Interviewer: The target is urease accessory protein UreE from Nevskiaceae: MLRLTTVADARDVRCAPRELVLSFAERSRSRLRSVLDDGTDVGVLLPRGTVLRGGDLLRAETGEVVRVRAAIEPLYRVTAREDDADPRFSLLRAAYHLGNRHVPLMLAPQALHLEQDPVLREMLQRLGLIVAECVAPFEPESGAYGGGHRHDHDAQGGSLGEQLSREAHARRAVDLSTLQFHR

The starting nanobody, numbered sequentially along its chain, is: QLQLQESGPGLVKPSETLSLTCTVSGGVGKFRYYLWGWIRQPPGKGLEWIGHILGSGITNYNPSLENRVTISVDTSKNQFSLKLSSVTAADTAVYYCARLLYVDPDTGRFEFSYRGQGTLVTVSS

Predicted starting complex, target first:
């Protein structure tokens, strides 16, 4: 079994690494047994509270570097109706209510994505939103589920530079929202 | 390494159904975690996303085609298929199967990690 125990740097990669595809639930676990794309048995052993993202690199005890890929998962895609008087505010209100329920959310300029839950579907529909089923990689906003569980370590936000880097990443998501375009 | 191969008739009569199968081989240990799709390239045009299926069976189709498209998966054979009904000359294209990274459902933009070599399907009497 290949044991993946540390995070690697992109500069350590000499060739295309093998890939480990994981769901969001799996990427949120500190200990996980899984398989690579080629069927190789692996164990992931990371510090508690580590959340892996697509593109993250893991180093095995053997020295091999493996790339994490976010699995495609069944999600809800939430959008405003075409006749909505204020569609951005409707989505903002939905995000507020979902956030209060500690629902992990992946944000897009005109949509919210979340894991499927019939109770949440009904609530969102009562708010006048369209809830459609879709499949996509699920990488929710980092603060959406971390209210009681945080890394105060430098890897997550121990330094101002790391906090600003995370904020710059979030601003790129907002910048993508300004690419709204005609149909 | 992972390989995808399209198979099916290269000539289809108008109003009939275009039917293709993609066989996936080499490193399919997590077939269900991937998005398997069909894309096409009409002569002189760019790539168009037709639809896809999550290995667990969930489908999504290009809205412009959705009333004519069926995509299915057979996980025991590591295969997925395309059926496109009521074809016309406009459906003549090179058809590719692919392992997709994502699809933007609003724009139809997509990216793929692996793609087959493609198969030309001509719609003609």
């Amino acid at each position: 079994m290949l044991r993946l125990t540390t995070v690697a740097d992109a500069r350590d990669v000499r060739c295309a690494p093998r890939e480990l595809v994981l769901s969001f639930a799996e990427r949120s676990r500190s200990r996980l047994r899984s398989v690579l794309d080629d069927g190789t048995d692996v164990g992931v052993l990371l510090p508690r509270g580590t959340v892996l993202r697509g593109g993250d690199l893991l180093r095995a005890e053997t020295g091999e570097v493996v790339r994490v890929r976010a699995a495609i998962e069944p999600l809800y895609r939430v959008t405003a109706r075409e006749d909505d008087a204020d569609p951005r505010f409707s989505l903002l209100r939905a995000a507020y209510h979902l956030g209060n329920r500690h629902v992990p959310l992946m944000l897009a300029p005109q949509a919210l994505h979340l894991e499927q839950d019939p109770v949440l579907r009904e609530m969102l529909q009562r708010l006048g939103l369209i809830v459609a089923e879709c499949v996509a990689p699920f990488e929710p906003e980092s603060g959406a589920y971390g209210g009681g569980h945080r890394h105060d370590h430098d890897a997550q936000g121990g330094s101002l530079g790391e906090q600003l880097s995370r904020e710059a990443h979030a601003r790129r998501a907002v910048d993508l929202s300004t690419l709204q375009f005609h149909r | 390494q992972l390989q995808l191969q399209e198979s099916g008739p290269g000539l289809v009569k108008p109003s009939e159904t275009l039917s293709l199968t993609c066989t996936v081989s080499g490193g399919v240990g997590k077939f269900r975690y991937y998005l398997w799709g069909w894309i096409r390239q009409p002569p002189g045009k760019g790539l168009e996303w037709i639809g896809h299926i999550l290995g667990s069976g969930i489908t999504n189709y290009n809205p412009s085609l959705e009333n004519r498209v069926t995509i299915s998966v057979d996980t025991s054979k590591n295969q997925f298929s395309l059926k496109l009904s009521s074809v016309t000359a406009a459906d003549t294209a090179v058809y590719y199967c692919a392992r997709l990274l994502y699809v933007d459902p609003d724009t139809g933009r997509f990216e793929f990690s692996y793609r087959g070599q493609g198969t030309l399907v001509t719609v003609s009497s």

Designer: Every structure and binding outcome here is a prediction from modelled target–binder complexes, not a measurement.

Interviewer: What do the binder changes Y34->H and T107->L do?

Designer: Y34, in CDR1, rests against target V21 and D37 and hydrogen-bonds to D37, while T107, in CDR3, has no steady partner. The pair ranks worse than the start, with no reliable pose. Histidine may be too short to reach that aspartate, though neither change is isolated.

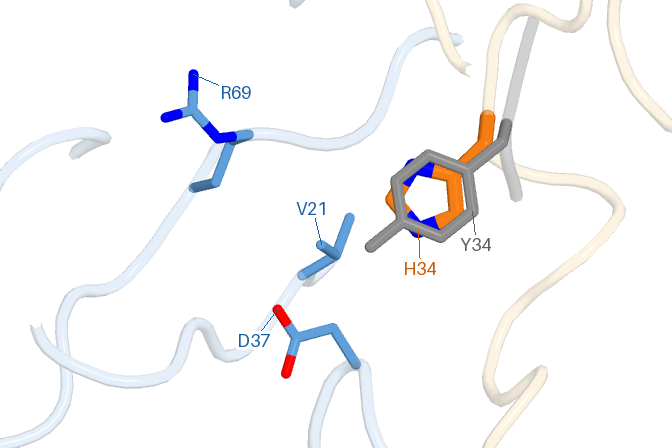
Y34->H near target V21, D37 and R69, with the old side chain gray, the new orange and target residues blue. The close-ups each come from a single predicted structure, whose polar contacts are dashed; the description keeps to bonds found in a majority of the models.

Interviewer: And Y33->N alone?

Designer: Y33, also in CDR1, lies against target V21, E26 and A71, hydrogen-bonds to E26 and pairs backbones with I72. The change is predicted to be harmful and leaves the pose uncertain. Asparagine can hydrogen-bond but probably lacks the ring's reach and packing surface.

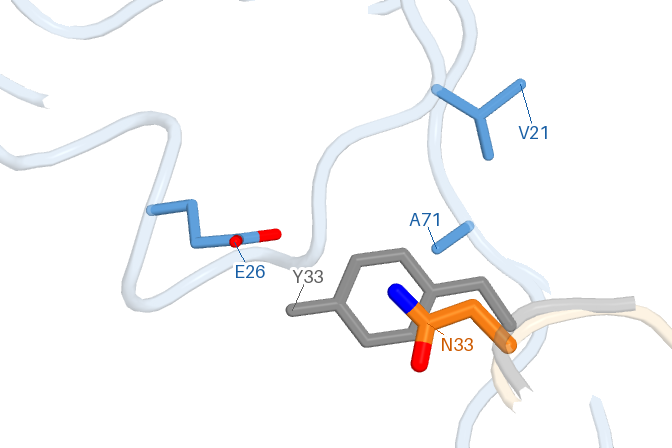
Y33->N near target V21, E26 and A71.

Interviewer: What about Y34->L with I58->V?

Designer: Y34 has its bond to target D37, and I58, in CDR2, touches target P74 and V135. Predicted affinity is lower, without a dependable pose. Leucine has no hydroxyl and valine offers less surface, so either could contribute.

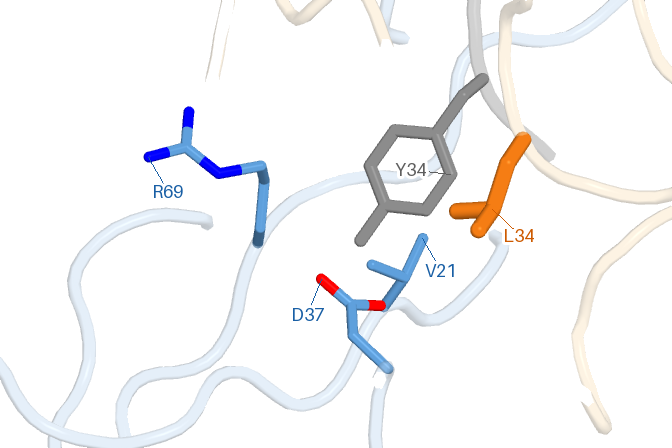
Y34->L near target V21, D37 and R69.

Interviewer: How do Y33->V and L35->E fare?

Designer: Y33 spans the patch around target E26, and L35, in CDR1, covers target I72 and V135. This variant ranks worse, so the start remains the working design. Its placement is unclear, but losing a ring and putting a charge against hydrophobic residues are both plausible costs.

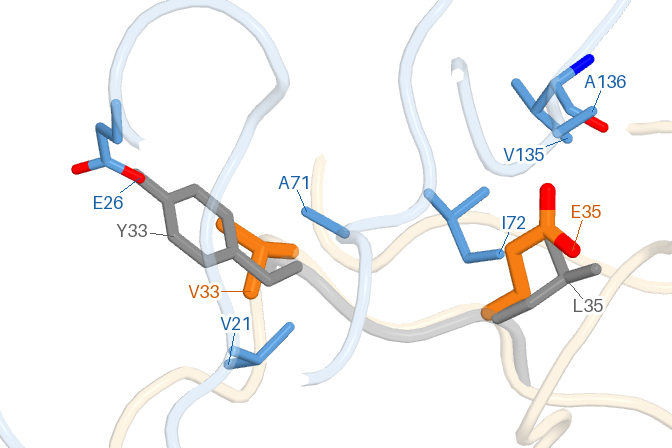
Y33->V and L35->E laid onto the earlier pose, near target V21, E26, I72 and V135.

Interviewer: What happens with R32->K?

Designer: R32 sits in CDR1 without a lasting target contact. The change is predicted to be helpful and enters the working design. The pose shifts, but lysine finds no steady partner either, so the contacts don't explain the gain.

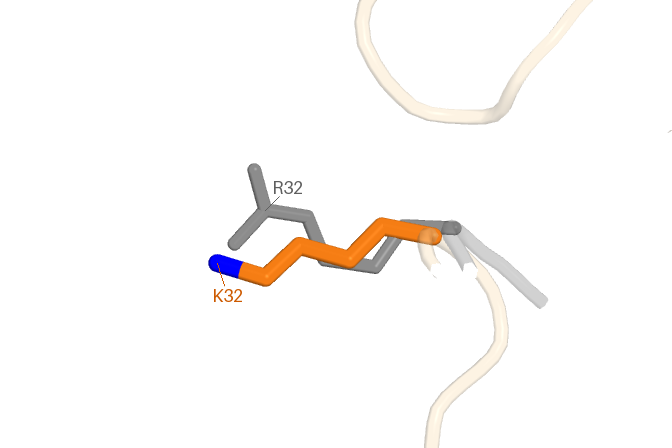
R32->K, with no target residue close enough to draw.

Interviewer: And L54->P with I58->F, in CDR2?

Designer: L54 meets target I72 and V135, and I58 meets target P74 and V135. Predicted affinity is far lower, and no convincing pose emerges. Proline may distort the loop, or phenylalanine may crowd the patch.

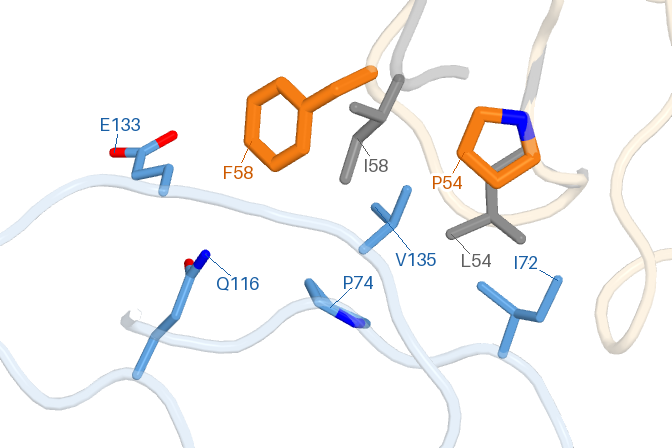
L54->P and I58->F laid onto the earlier pose, near target I72, P74 and V135.

Interviewer: What about Y33->T with I58->V?

Designer: Y33 now touches target L22 alongside its earlier partners, and I58 still meets target P74 and V135. The pair ranks far worse and cannot be placed reliably. Threonine's hydroxyl sits close to the backbone and probably cannot stand in for tyrosine's, though the smaller valine may share the blame.

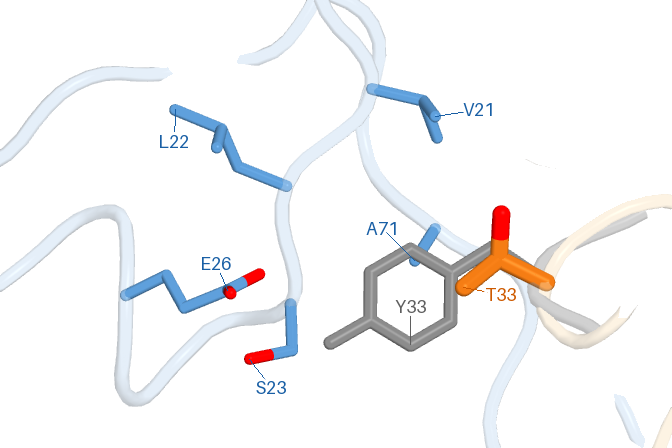
Y33->T laid onto the earlier pose, near target V21, L22, E26 and A71.

Interviewer: How do R109->D and S113->D do in CDR3?

Designer: Neither old residue contacts the target consistently. Predicted affinity is higher, and both changes are kept. In a shifted pose, D113 forms a salt bridge with target R69 and binder L35 gains packing against target V135, while D109 stays unpaired. An acid plausibly suits R69, which starts out near the binder's like-charged R99, but the credit belongs to the pair.

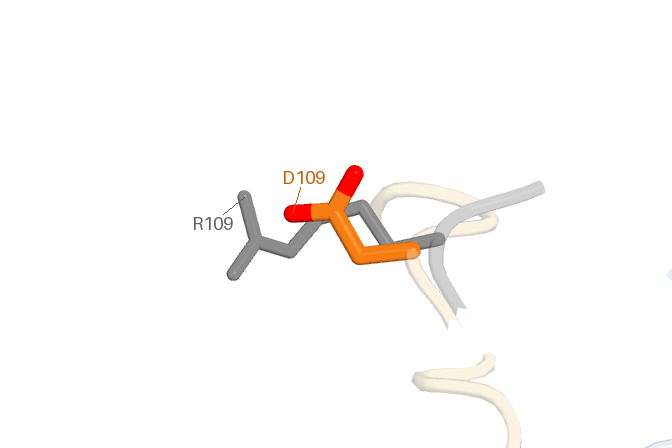
R109->D, with the old binder laid onto the new pose and no target residue close enough to draw.

Interviewer: And L54->F with N60->Y?

Designer: L54 lies against target I72 and V135, while N60, also in CDR2, has no regular partner. Together they are predicted to be very harmful, leaving no trustworthy pose. The added aromatic bulk may not fit, though either ring could be responsible.

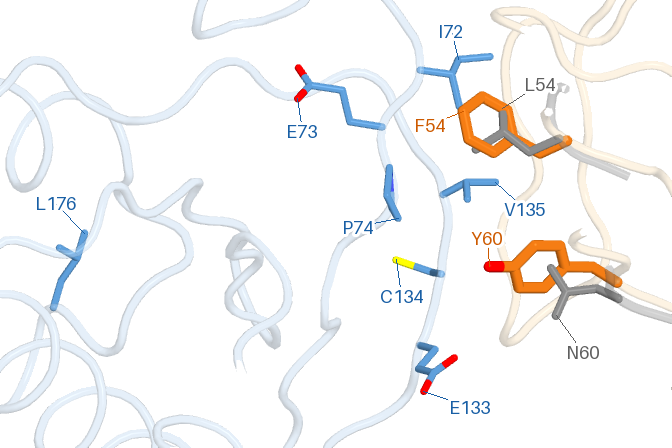
L54->F and N60->Y near target I72, P74 and V135.

Interviewer: What does V103->F do?

Designer: V103, in CDR3, has no stable contact. The variant ranks better and becomes the working design. F103 has no steady partner either, but the pose moves: binder K30 gains a salt bridge to target E26, and binder I58 loses target V135. The benefit may be indirect.

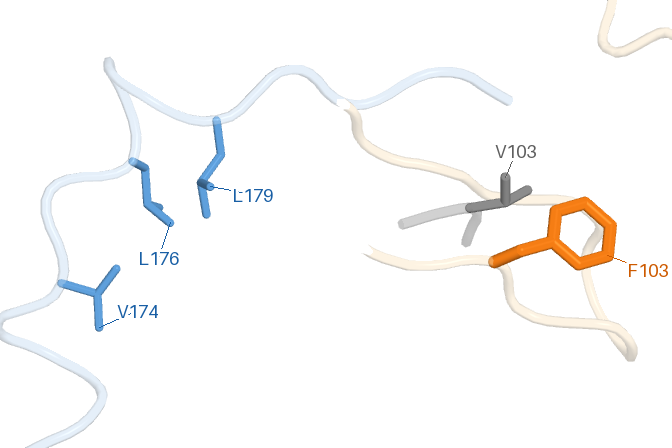
V103->F near target V174, L176 and L179.

Interviewer: Suppose L101->A accompanies the reversal F103->V?

Designer: L101, in CDR3, only grazes target R69, I72, P137 and L179, and F103 holds nothing steadily. The pair is predicted to be harmless but no improvement, so the working design stays. A101 brushes target R69 and R172, and V103 brushes target I72, V135 and P137. The pose shifts and K30 loses its bridge, perhaps offset by binder I58 and D109 settling against target V135 and H182, respectively.

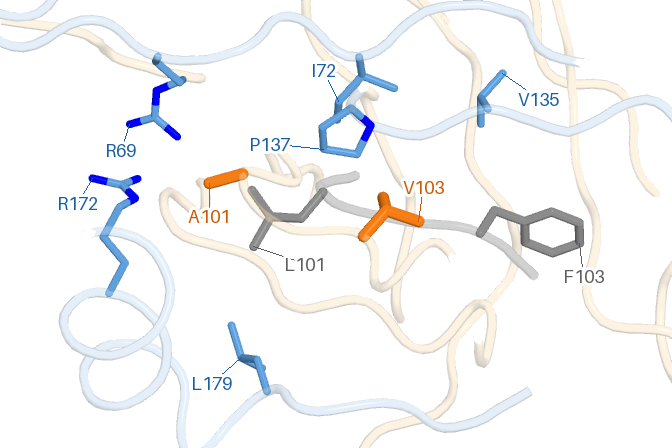
L101->A and F103->V near target R69, I72, V135 and P137.

Interviewer: What about G27->H with E111->S?

Designer: G27, in CDR1, skims target D37 and D38, and E111, in CDR3, leans on target Q180 and F181. Predicted affinity is higher, and both changes carry forward. H27 packs against the two aspartates, while S111 has no steady contact. Histidine's polar ring may suit that acidic loop, though its effect isn't isolated.

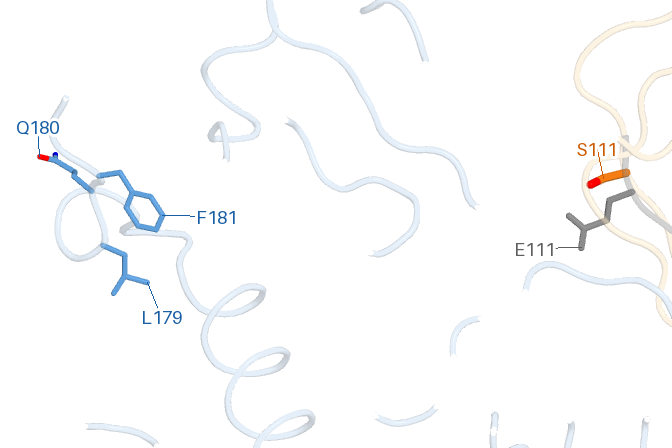
E111->S near target L179, Q180 and F181.

Interviewer: And H27->G with K30->N?

Designer: H27 covers target D37 and D38. K30, in CDR1, lies along target V21 and V35, hydrogen-bonds to target S34 and the V21 backbone, and bridges to E26. The variant ranks worse. In a shifted pose, G27 hardly reaches the aspartates and N30 keeps only the V21 contacts, although binder Y33 picks up target S23. Both losses probably matter.

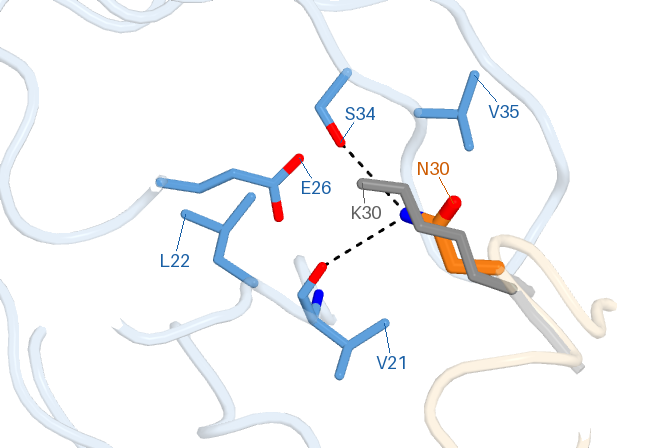
K30->N near target V21, E26, S34 and V35.

Interviewer: How does Y33->L fare?

Designer: Y33 packs against target V21, L22, E26 and A71, with hydrogen bonds to E26 and the I72 backbone. Predicted affinity is far lower, and the pose is unresolved. Taken with the asparagine result, this suggests the site needs both the ring and its hydroxyl.

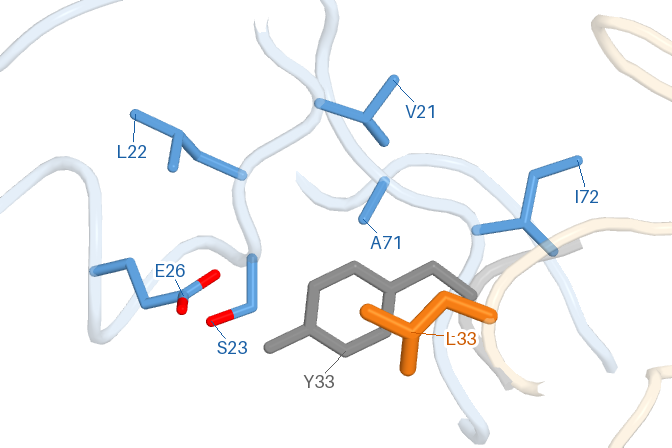
Y33->L near target V21, L22, E26, A71 and I72.

Interviewer: What if H27->G comes with F103->V?

Designer: H27 rests on target D37 and D38, while F103 lacks a fixed partner. This ranks far worse. G27 keeps only a light touch, and binder D106 loses its salt bridge to target R77. V103 gains a backbone hydrogen bond with target Q180, and binder Y34 regains packing on target D37, but apparently neither compensates.

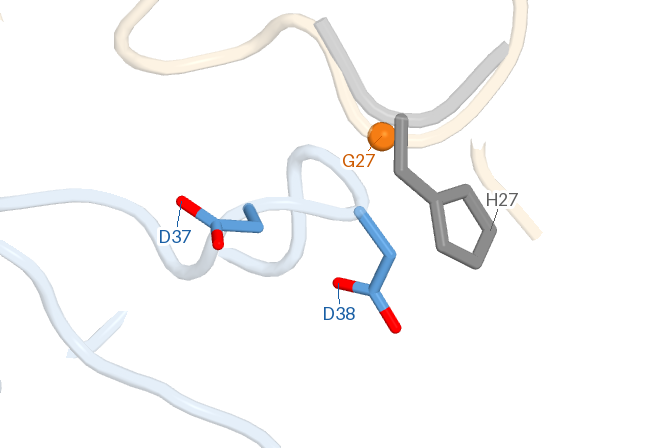
H27->G near target D37 and D38.

Interviewer: And K30->N by itself?

Designer: K30 engages target V21, E26, S34 and V35. The change is predicted to be very harmful. The pose moves and N30 holds no steady contact, suggesting that lysine's length and charge both count. The penalty is milder alongside H27->G, where N30 keeps target V21, so these effects don't simply add.

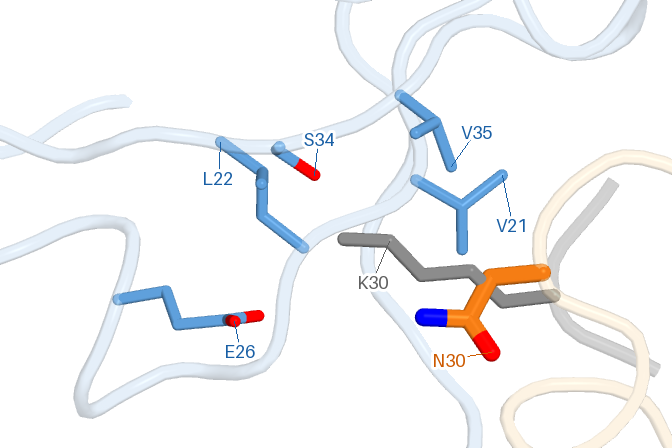
K30->N near target V21, L22, E26, S34 and V35.

Interviewer: Which design ranks best overall?

Designer: The one carrying G27->H, R32->K, V103->F, R109->D, E111->S and S113->D. It ranks far better than the start, with a confidently predicted interface: QLQLQESGPGLVKPSETLSLTCTVSGHVGKFKYYLWGWIRQPPGKGLEWIGHILGSGITNYNPSLENRVTISVDTSKNQFSLKLSSVTAADTAVYYCARLLYFDPDTGDFSFDYRGQGTLVTVSS

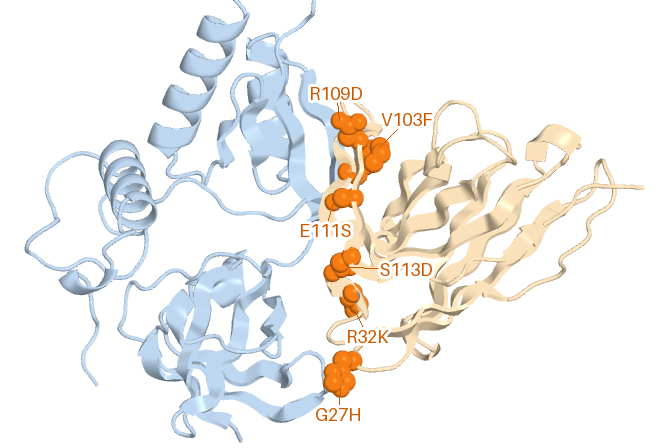
The final complex, with the target pale blue, the binder pale orange and side chains that differ from the start as orange spheres.

Interviewer: So what does this target want from a binder?

Designer: The predictions favor an interface anchored by CDR1, most clearly a long, positive K30 and a tyrosine at 33, both engaging target V21 and E26. In the best design, H27 and the backbones of binder V28 and G29 also meet the target's acidic loop at D37, and binder Y34 lies against target V21 and R69.

Elsewhere they favor aliphatic side chains at binder 35, 54 and 58 over the target's hydrophobic I72, P74 and V135, and aspartates at binder 106 and 113 facing target R77 and R69. That advice rests on modelled contacts and paired changes, so it is less certain. Binder K32 and F103 are favored despite having no steady contacts.

The predictions argue against shortening K30 or replacing Y33 and, more tentatively, against replacing Y34 or bringing charge, proline or bulky rings to the hydrophobic patch.